Mutating an antibody Fv against an SLH domain-containing protein

The target is an SLH domain-containing protein from a Caldisericales bacterium.

Target sequence: MTYLEAAKAKLNYPLTDNAFTLALTDRGLTASADYSNCSAFQLAYADTIMTLIHSPNVSEGGYSISMSERDNLLKLAQGIYEANGASSPMPKPTAKFVQRW

Starting Fv, numbered sequentially along each chain: VH: EVQLQESGPSLVKPSQTLSLTCSVTGDSISSGSWSWIRKFPGNKLEYMGYISALDVTVYHPSLKSRISITRDTSKNQYYLQLNSVTTEDTATYYCARLSDGYWGQGTSVTVSS VL: DIVLTQSPATLSVTPGDSVSLSCRASQSVDKHLHWYQQKSHESPRLLIKYATTLVSGIPSRFSGSGSGTDFTLSINSVETEDFGMYFCQQDRKNPTTFGGGTKLEIK

Computed backbone of the complex, before any changes:
Amino acid sequence: MTYLEAAKAKLNYPLTDNAFTLALTDRGLTASADYSNCSAFQLAYADTIMTLIHSPNVSEGGYSISMSERDNLLKLAQGIYEANGASSPMPKPTAKFVQRW
Amino acid sequence: EVQLQESGPSLVKPSQTLSLTCSVTGDSISSGSWSWIRKFPGNKLEYMGYISALDVTVYHPSLKSRISITRDTSKNQYYLQLNSVTTEDTATYYCARLSDGYWGQGTSVTVSS
Amino acid sequence: DIVLTQSPATLSVTPGDSVSLSCRASQSVDKHLHWYQQKSHESPRLLIKYATTLVSGIPSRFSGSGSGTDFTLSINSVETEDFGMYFCQQDRKNPTTFGGGTKLEIK
Repeated sequence: MTYLEAAKAKLNYPLTDNAFTLALTDRGLTASADYSNCSAFQLAYADTIMTLIHSPNVSEGGYSISMSERDNLLKLAQGIYEANGASSPMPKPTAKFVQRW
Repeated sequence: EVQLQESGPSLVKPSQTLSLTCSVTGDSISSGSWSWIRKFPGNKLEYMGYISALDVTVYHPSLKSRISITRDTSKNQYYLQLNSVTTEDTATYYCARLSDGYWGQGTSVTVSS
Repeated sequence: DIVLTQSPATLSVTPGDSVSLSCRASQSVDKHLHWYQQKSHESPRLLIKYATTLVSGIPSRFSGSGSGTDFTLSINSVETEDFGMYFCQQDRKNPTTFGGGTKLEIK
């Protein structure tokens, strides 16, 4: 089983082969190489989750993610980053803190 | 033909911060993973860490408290900052894209009074 | 950290000899083991990726074998340009680590 095949199997969402390949190569993996659940693969999977839950194009593609599903995916990605010694998750676009009195 | 080139001071005093720049040509740093590696006297290599295309960093645990890797995609450069250096940080420092084996020439850094 | 132990530390040979360099991992790295050559005053040069895959532009006299914990870099008929340091690297598990190296030198 290749890294590309494994990525498609783990993240069951309508992403292209090129999107999965880019996530793998951004972590230094060869998509056609033999799969191992290495640190780079786990981090590439978390990167893909973060792109998915912050992308408006998923909704425009006729696929939507519930608010609770989005929260679960965020927690999963954060746990993967921490387990692999990675920094904080990618910053959210445009988020501002609500000021309280 | 991706090329990486390290630049920065060759001499740093103990307790100061070592700051190095990697300038990249032939490809954009907006994708891929971009590493810093050092080679100690005696030919021992140590992987220091990397910054990914999503600005996620991964650091060697022994360096985590004093290392910072950052990038500026508009300049196509990424950076190493190593705080509180000692003579044990004397090494040749390399920037690299390890996935396909592109390394800079290396820059020799001595930490000495 | 996964420790990579290379042996022998030094290997003295005559050009034309065939040699094998060993790298042993303290735990399985599957096929996440890569081989580099570094000559004096040069940057490391990637030879073999994923234990067995020869990098484009590397002479076919170089080959790699192994999986899990025991790996071998082989050079069939050493040429004068092959003398230098050789080291293995694993990226199966963070932090990425390097072996201590094998010096290939002329007898």

Every structure and every effect on binding described here comes from computation, not experiment.

Round 1. What does VH G32D/VL R92L do to the starting design? Result: predicted affinity rises. In CDR-H1, VH Asp32 keeps the backbone hydrogen bond that glycine makes to target Asp26. In CDR-L3, VL Leu92 gives up arginine's hydrogen bonds to target Ser36 and Asn37, but still lies against target Cys38 and pairs backbones with target Ser39. Elsewhere, VH Leu98 settles against target Arg27 and Gly28, while VH Ser99 loses its packing and VL Asn94 its hydrogen bonds. A nonpolar side chain may suit the cysteine, though neither mutation can be credited alone. This variant becomes the incumbent, the best design so far.

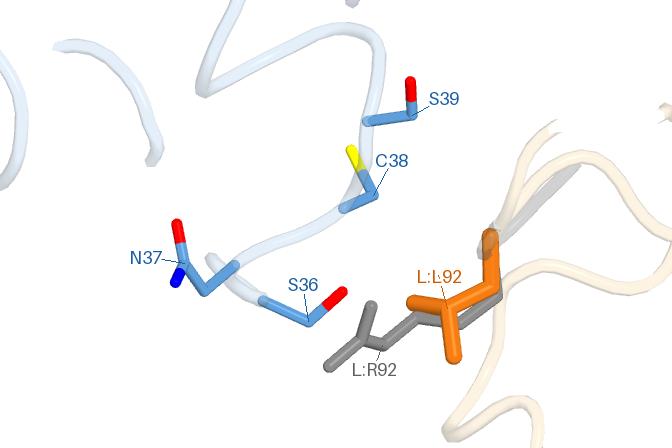
VL R92L beside target Ser36, Asn37, Cys38 and Ser39, with the old side chain gray, the new one orange and target residues blue. Throughout, dashed lines are the polar contacts of just the one model drawn; a bond that most other predictions lack is treated as absent in the text.

Round 2. How does the incumbent respond to VL D91E in CDR-L3? Result: predicted affinity falls. Aspartate and glutamate both merely graze target Cys38, so the contacts do not explain the loss. The charge is unchanged, which suggests that the extra length fits less well within the antibody itself. VL Asp91 stays.

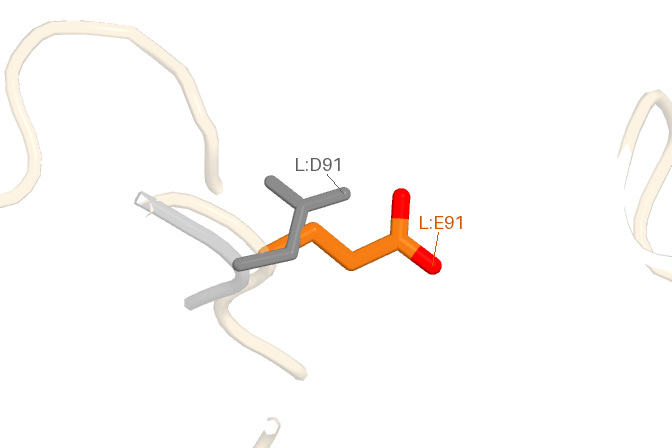
VL D91E, with no target residue near enough to be drawn.

Round 3. What follows from VH S52Q/L54E, both in CDR-H2? Result: predicted affinity falls sharply, and the complex can no longer be modelled with confidence. In the incumbent, VH Ser52 brushes target Arg27 and VH Leu54 rests against Asp47 on a target helix. Glutamate at 54 could bring like charges together, and glutamine at 52 needs more room than serine. Either explanation is conjecture without a reliable structure, and both mutations are discarded.

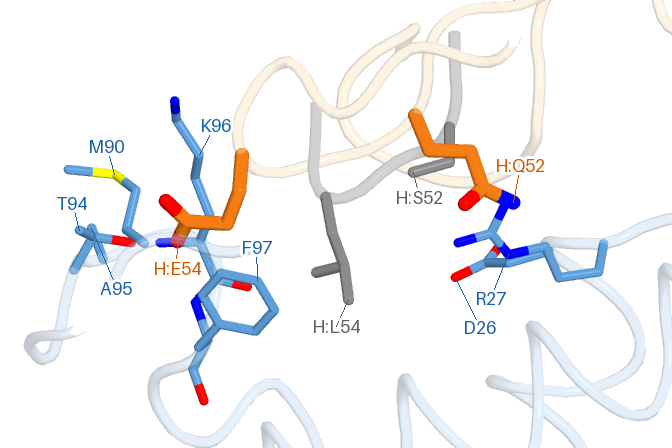
VH S52Q/L54E laid onto the incumbent's pose, with target residues including Asp26, Arg27, Lys96 and Phe97.

Round 4. What is the effect of VH V58N, further along CDR-H2? Result: predicted affinity is much lower, and the model gives no trustworthy placement of the antibody. VH Val58 packs against Ala86 in a target loop. Asparagine is similar in size, but its amide needs hydrogen-bond partners that an alanine methyl group cannot supply. Since this mutation comes alone, the valine appears important, probably as a nonpolar contact, and it is retained.

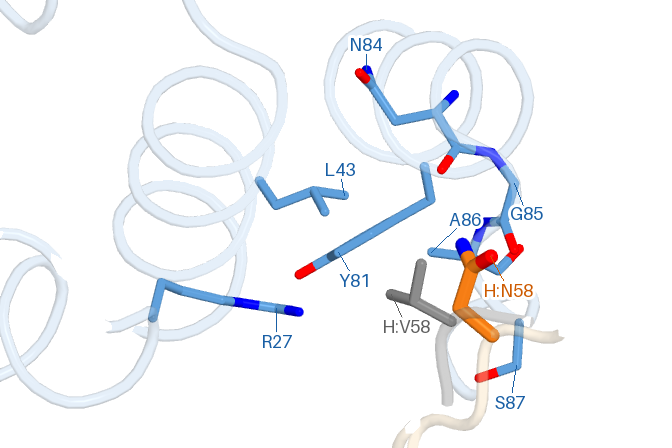
VH V58N laid onto the incumbent's pose, near target Arg27, Leu43, Tyr81 and the stretch from Asn84 to Ser87.

Round 5. How does VH S52H/S99A compare with the incumbent? Result: predicted affinity falls steeply. VH His52 reaches further than serine, pressing against target Asp26 and Arg27 and hydrogen bonding to target Arg27 and Asp47. In CDR-H3, VH Ala99 packs against target Gly28, which serine only skims. However, VH Leu98 loses its packing on target Arg27 and Gly28, and VH Asp32 comes close to the like charge of target Asp26. The ring may crowd the site despite its new bonds, but its effect cannot be separated from the alanine's. Neither mutation is kept.

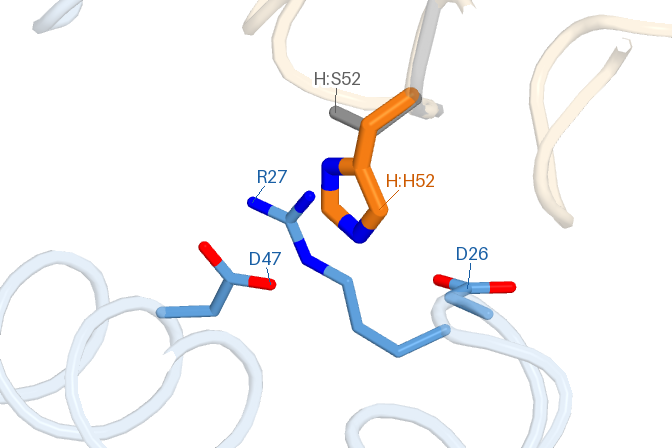
VH S52H with target Asp26, Arg27 and Asp47.

Round 6. What happens with VH Y50E in CDR-H2? Result: predicted affinity is higher. VH Tyr50 packs against and hydrogen bonds to target Arg27, whereas glutamate only just reaches it in this model. VH Ser99 replaces VH Leu98 against target Gly28, and VH Leu98 also leaves target Arg27. VL Tyr50 loses its bond to the backbone of target Thr30, and VH Asp32 approaches target Asp26. These contacts do not account for the gain, but attraction between the new carboxylate and the arginine plausibly does, since charges act beyond touching distance. VH Glu50 joins the incumbent.

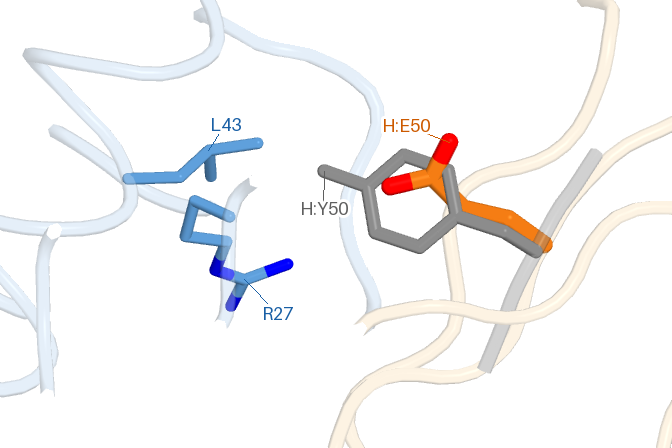
VH Y50E with target Arg27 and Leu43.

Round 7. What does VH A53L, in CDR-H2, do? Result: predicted affinity falls. VH Ala53 sits against target Asp26, while leucine lies against target Asp47 instead, and neighbouring VH Leu54 loses its own contact there. VH Ser52 gains a hydrogen bond to target Arg27, and VL Asn94 regains contact with target Ser39, without making up the difference. The larger side chain seems to displace its neighbour, so alanine stays.

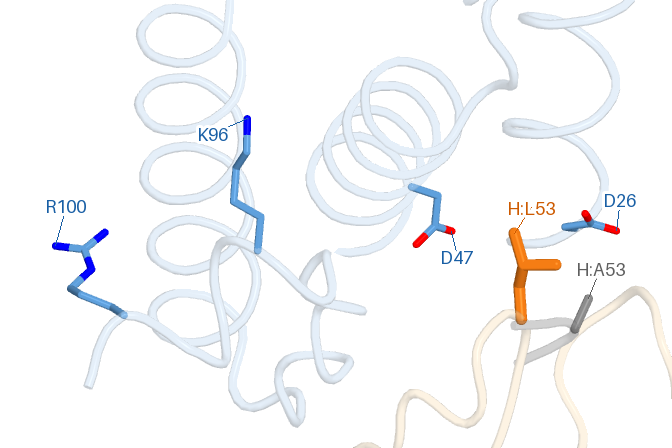
VH A53L with target Asp26, Asp47, Lys96 and Arg100.

Round 8. And VH A53S, at the same position? Result: predicted affinity is essentially unchanged. Serine preserves the packing against target Asp26 and adds a hydrogen bond to it, while VL Lys49 gains one to the backbone of target Gly28. A small residue apparently fits here, and the new bonds may only repay the cost of taking polar groups out of water. The incumbent stands.

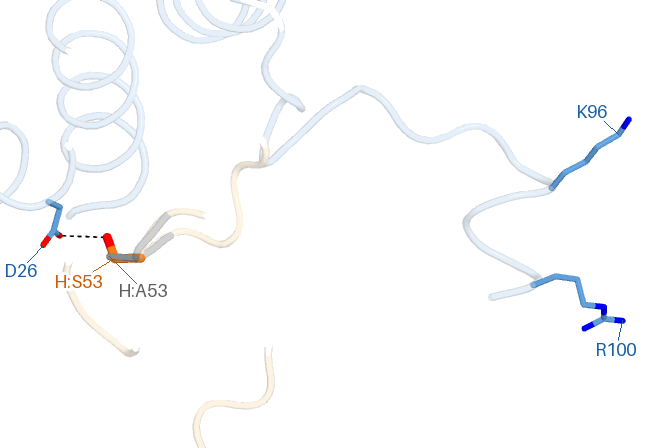
VH A53S with target Asp26, Lys96 and Arg100.

Round 9. What comes of VH Y59W/VL L92T? Result: predicted affinity holds about level. VH Tyr59 scarcely meets target Gly85, whereas tryptophan pairs backbones with it and packs along target Ala86 and Ser87. VL Thr92 keeps the backbone bond with target Ser39 but loses leucine's packing against target Cys38. A gain on VH may cancel a loss on VL, or both may matter little. The pair is not carried forward.

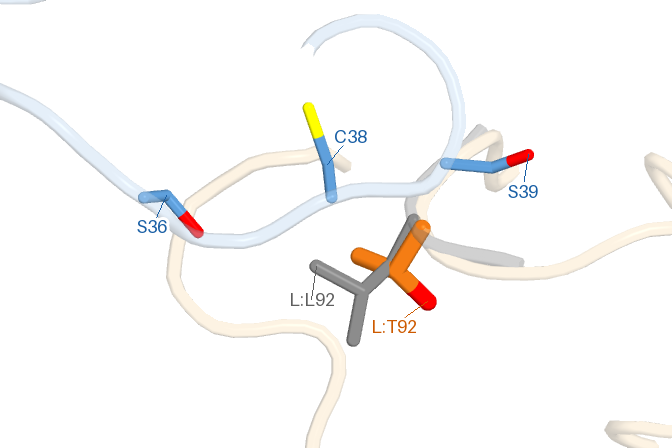
VL L92T with target Ser36, Cys38 and Ser39.

Round 10. How does the design fare with VH D32Y/T57S? Result: there is no clear change in predicted affinity. VH Tyr32 retains the backbone bond to target Asp26 and removes the pairing of like charges. In CDR-H2, VH Ser57 keeps the backbone-to-backbone bond with target Ser87 but loses threonine's other hydrogen bonds to that residue. Those bonds may be dispensable, or their loss may be masked by the tyrosine. The incumbent remains.

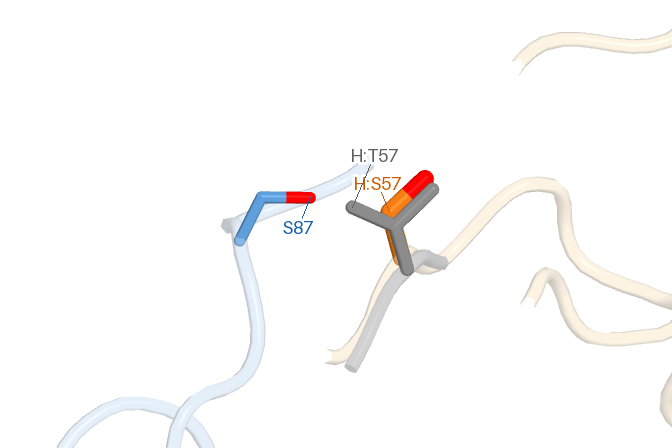
VH T57S with target Ser87.

Round 11. What does VL L92I/N94M do in CDR-L3? Result: predicted affinity rises. VL Ile92 preserves leucine's contacts with target Cys38 and Ser39. VL Asn94 only grazes target Ser39, Asn84 and Gly85, but methionine packs against that serine and bonds to it through its own backbone. In CDR-L1, VL His32 switches its hydrogen bond from target Tyr3 to Ser36, where it also packs, and VL Asp30 loses its bond to target Ser36. A closer fit around the start of the target helix at Ser39 is a reasonable explanation, though neither mutation is tested alone. Both enter the incumbent.

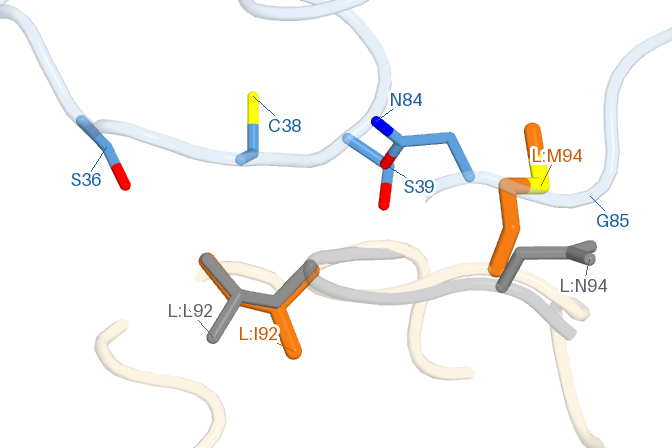
VL L92I/N94M with target Ser36, Cys38, Ser39, Asn84 and Gly85.

Round 12. What is the effect of VH S31A in CDR-H1? Result: predicted affinity stays about the same. Serine and alanine each make only glancing contact with target Asp26, so the hydroxyl appears to contribute little. The incumbent keeps its serine.

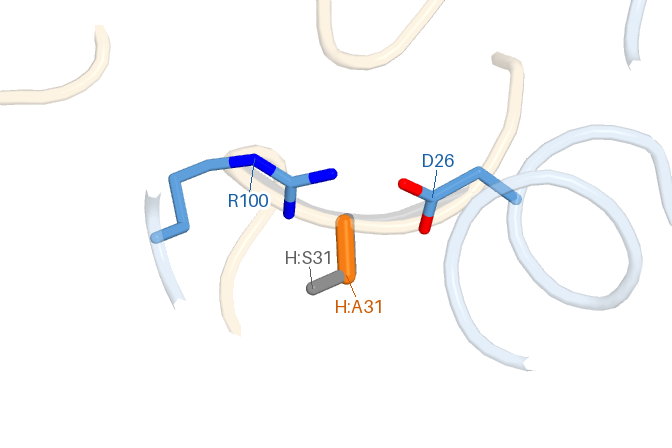
VH S31A with target Asp26 and Arg100.

Round 13. What follows from VH A53R/VL D30N? Result: predicted affinity is lower. VH Arg53 keeps the packing against target Asp26 and forms a salt bridge with it, and VH Ser52 gains a hydrogen bond to target Arg27. VL Asn30, like the aspartate, hardly reaches target Ser36. The contacts alone do not explain the decline. Bulk at VH 53 would fit the results with leucine and serine, but the lost charge at VL 30 could also be responsible. Both mutations are dropped.

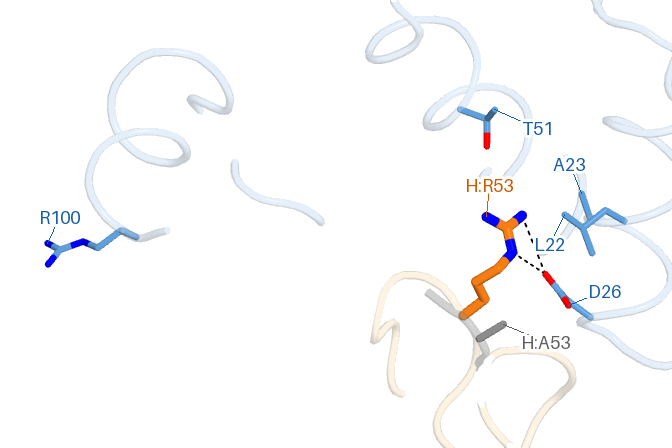
VH A53R with target Leu22, Ala23, Asp26, Thr51 and Arg100.

Round 14. What does VH D32Y do on its own? Result: predicted affinity hardly moves. Tyrosine removes the like charge beside target Asp26 and adds packing against target Thr25. Glycine, aspartate and tyrosine all make the backbone bond to target Asp26, which suggests that the main chain matters most here. This also hints that VH T57S costs little in round 10, although the incumbent there is different. VH Asp32 stays.

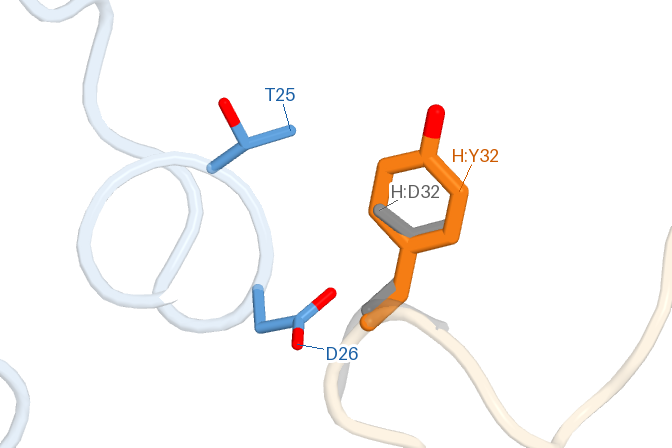
VH D32Y with target Thr25 and Asp26.

Round 15. How does VH S52G/VL Y50L compare? Result: predicted affinity falls. VH Ser52 lightly touches target Arg27, and VL Tyr50, in CDR-L2, skims target Gly28 and Leu29. Neither replacement keeps a stable contact with the target, while VH Leu54 picks up packing against target Met50 and Pro89. Glycine may loosen CDR-H2, or the tyrosine ring may contribute more than its slight contact suggests. The two effects cannot be separated, and the incumbent is unchanged.

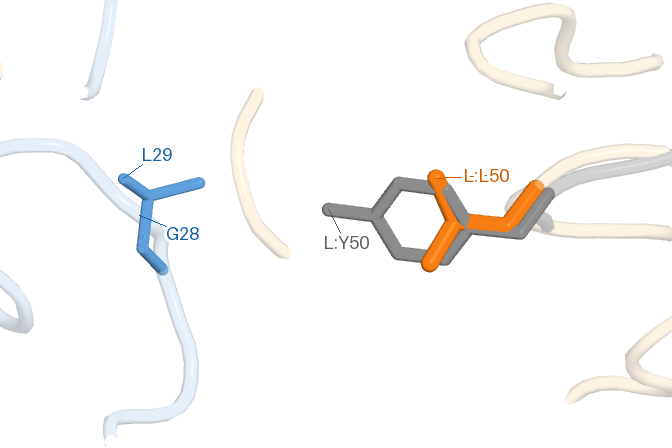
VL Y50L with target Gly28 and Leu29.

Round 16. What happens with VH L54W/VL I92V? Result: predicted affinity is far lower. VH Trp54 packs against target Met50 and His54 instead of Asp47, and VH Ala53 loses contact with target Asp26, though VH Ser52 gains a bond to target Arg27. VL Val92 keeps isoleucine's contacts, but VL His32 returns from target Ser36 to Tyr3, and VL Asp30 bonds to target Ser36 again. The bulky indole may shift CDR-H2, although a part for the valine cannot be excluded. Neither mutation is adopted.

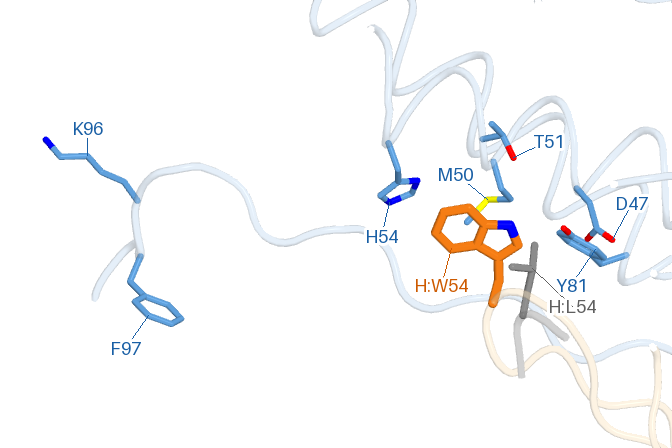
VH L54W with target residues including Asp47, Met50, Thr51, His54 and Tyr81.

The best design overall is the incumbent from round 11, which carries VH G32D/Y50E and VL R92I/N94M. Its predicted affinity is far higher than that of the start. Its interface is modelled with confidence, and in this final model VH Glu50 forms a salt bridge with target Arg27.

Final sequence: VH: EVQLQESGPSLVKPSQTLSLTCSVTGDSISSDSWSWIRKFPGNKLEYMGEISALDVTVYHPSLKSRISITRDTSKNQYYLQLNSVTTEDTATYYCARLSDGYWGQGTSVTVSS VL: DIVLTQSPATLSVTPGDSVSLSCRASQSVDKHLHWYQQKSHESPRLLIKYATTLVSGIPSRFSGSGSGTDFTLSINSVETEDFGMYFCQQDIKMPTTFGGGTKLEIK

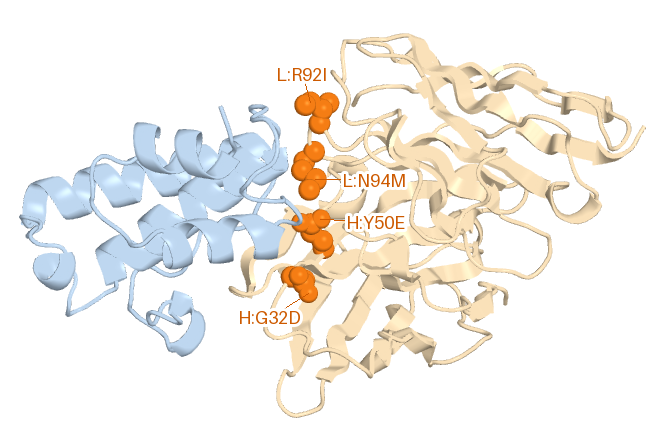
The whole final complex, with the target pale blue, the antibody pale orange and the side chains that differ from the start as orange spheres.

What does this target want from a binder? Around its helical Asp26 and Arg27, the predictions favor backbone hydrogen bonds from VH 32 and VH Ser33 to the aspartate, a small alanine or serine at VH 53, and glutamate at VH 50 facing the arginine. The side chain at VH 32 can be aspartate or tyrosine. They also favor nonpolar contacts along CDR-H2, with VH Leu54 against target Asp47, VH Val56 against target Tyr81 and especially VH Val58 against target Ala86, while the backbone of VH 57 pairs with target Ser87. Across target Ser36, Cys38 and Ser39, the preferred combination is VL His32 with nonpolar VL Ile92 and Met94, whose backbones bond to target Ser39.

The predictions argue against asparagine at VH 58, leucine at VH 53 and glutamate at VL 91. With less certainty, because these mutations come in pairs, they discourage replacing VH Ser52, putting arginine at VH 53, or placing an acid or a large aromatic ring at VH 54. An added hydrogen bond or salt bridge does not by itself ensure higher predicted affinity, particularly when a larger side chain disturbs its neighbours to make it.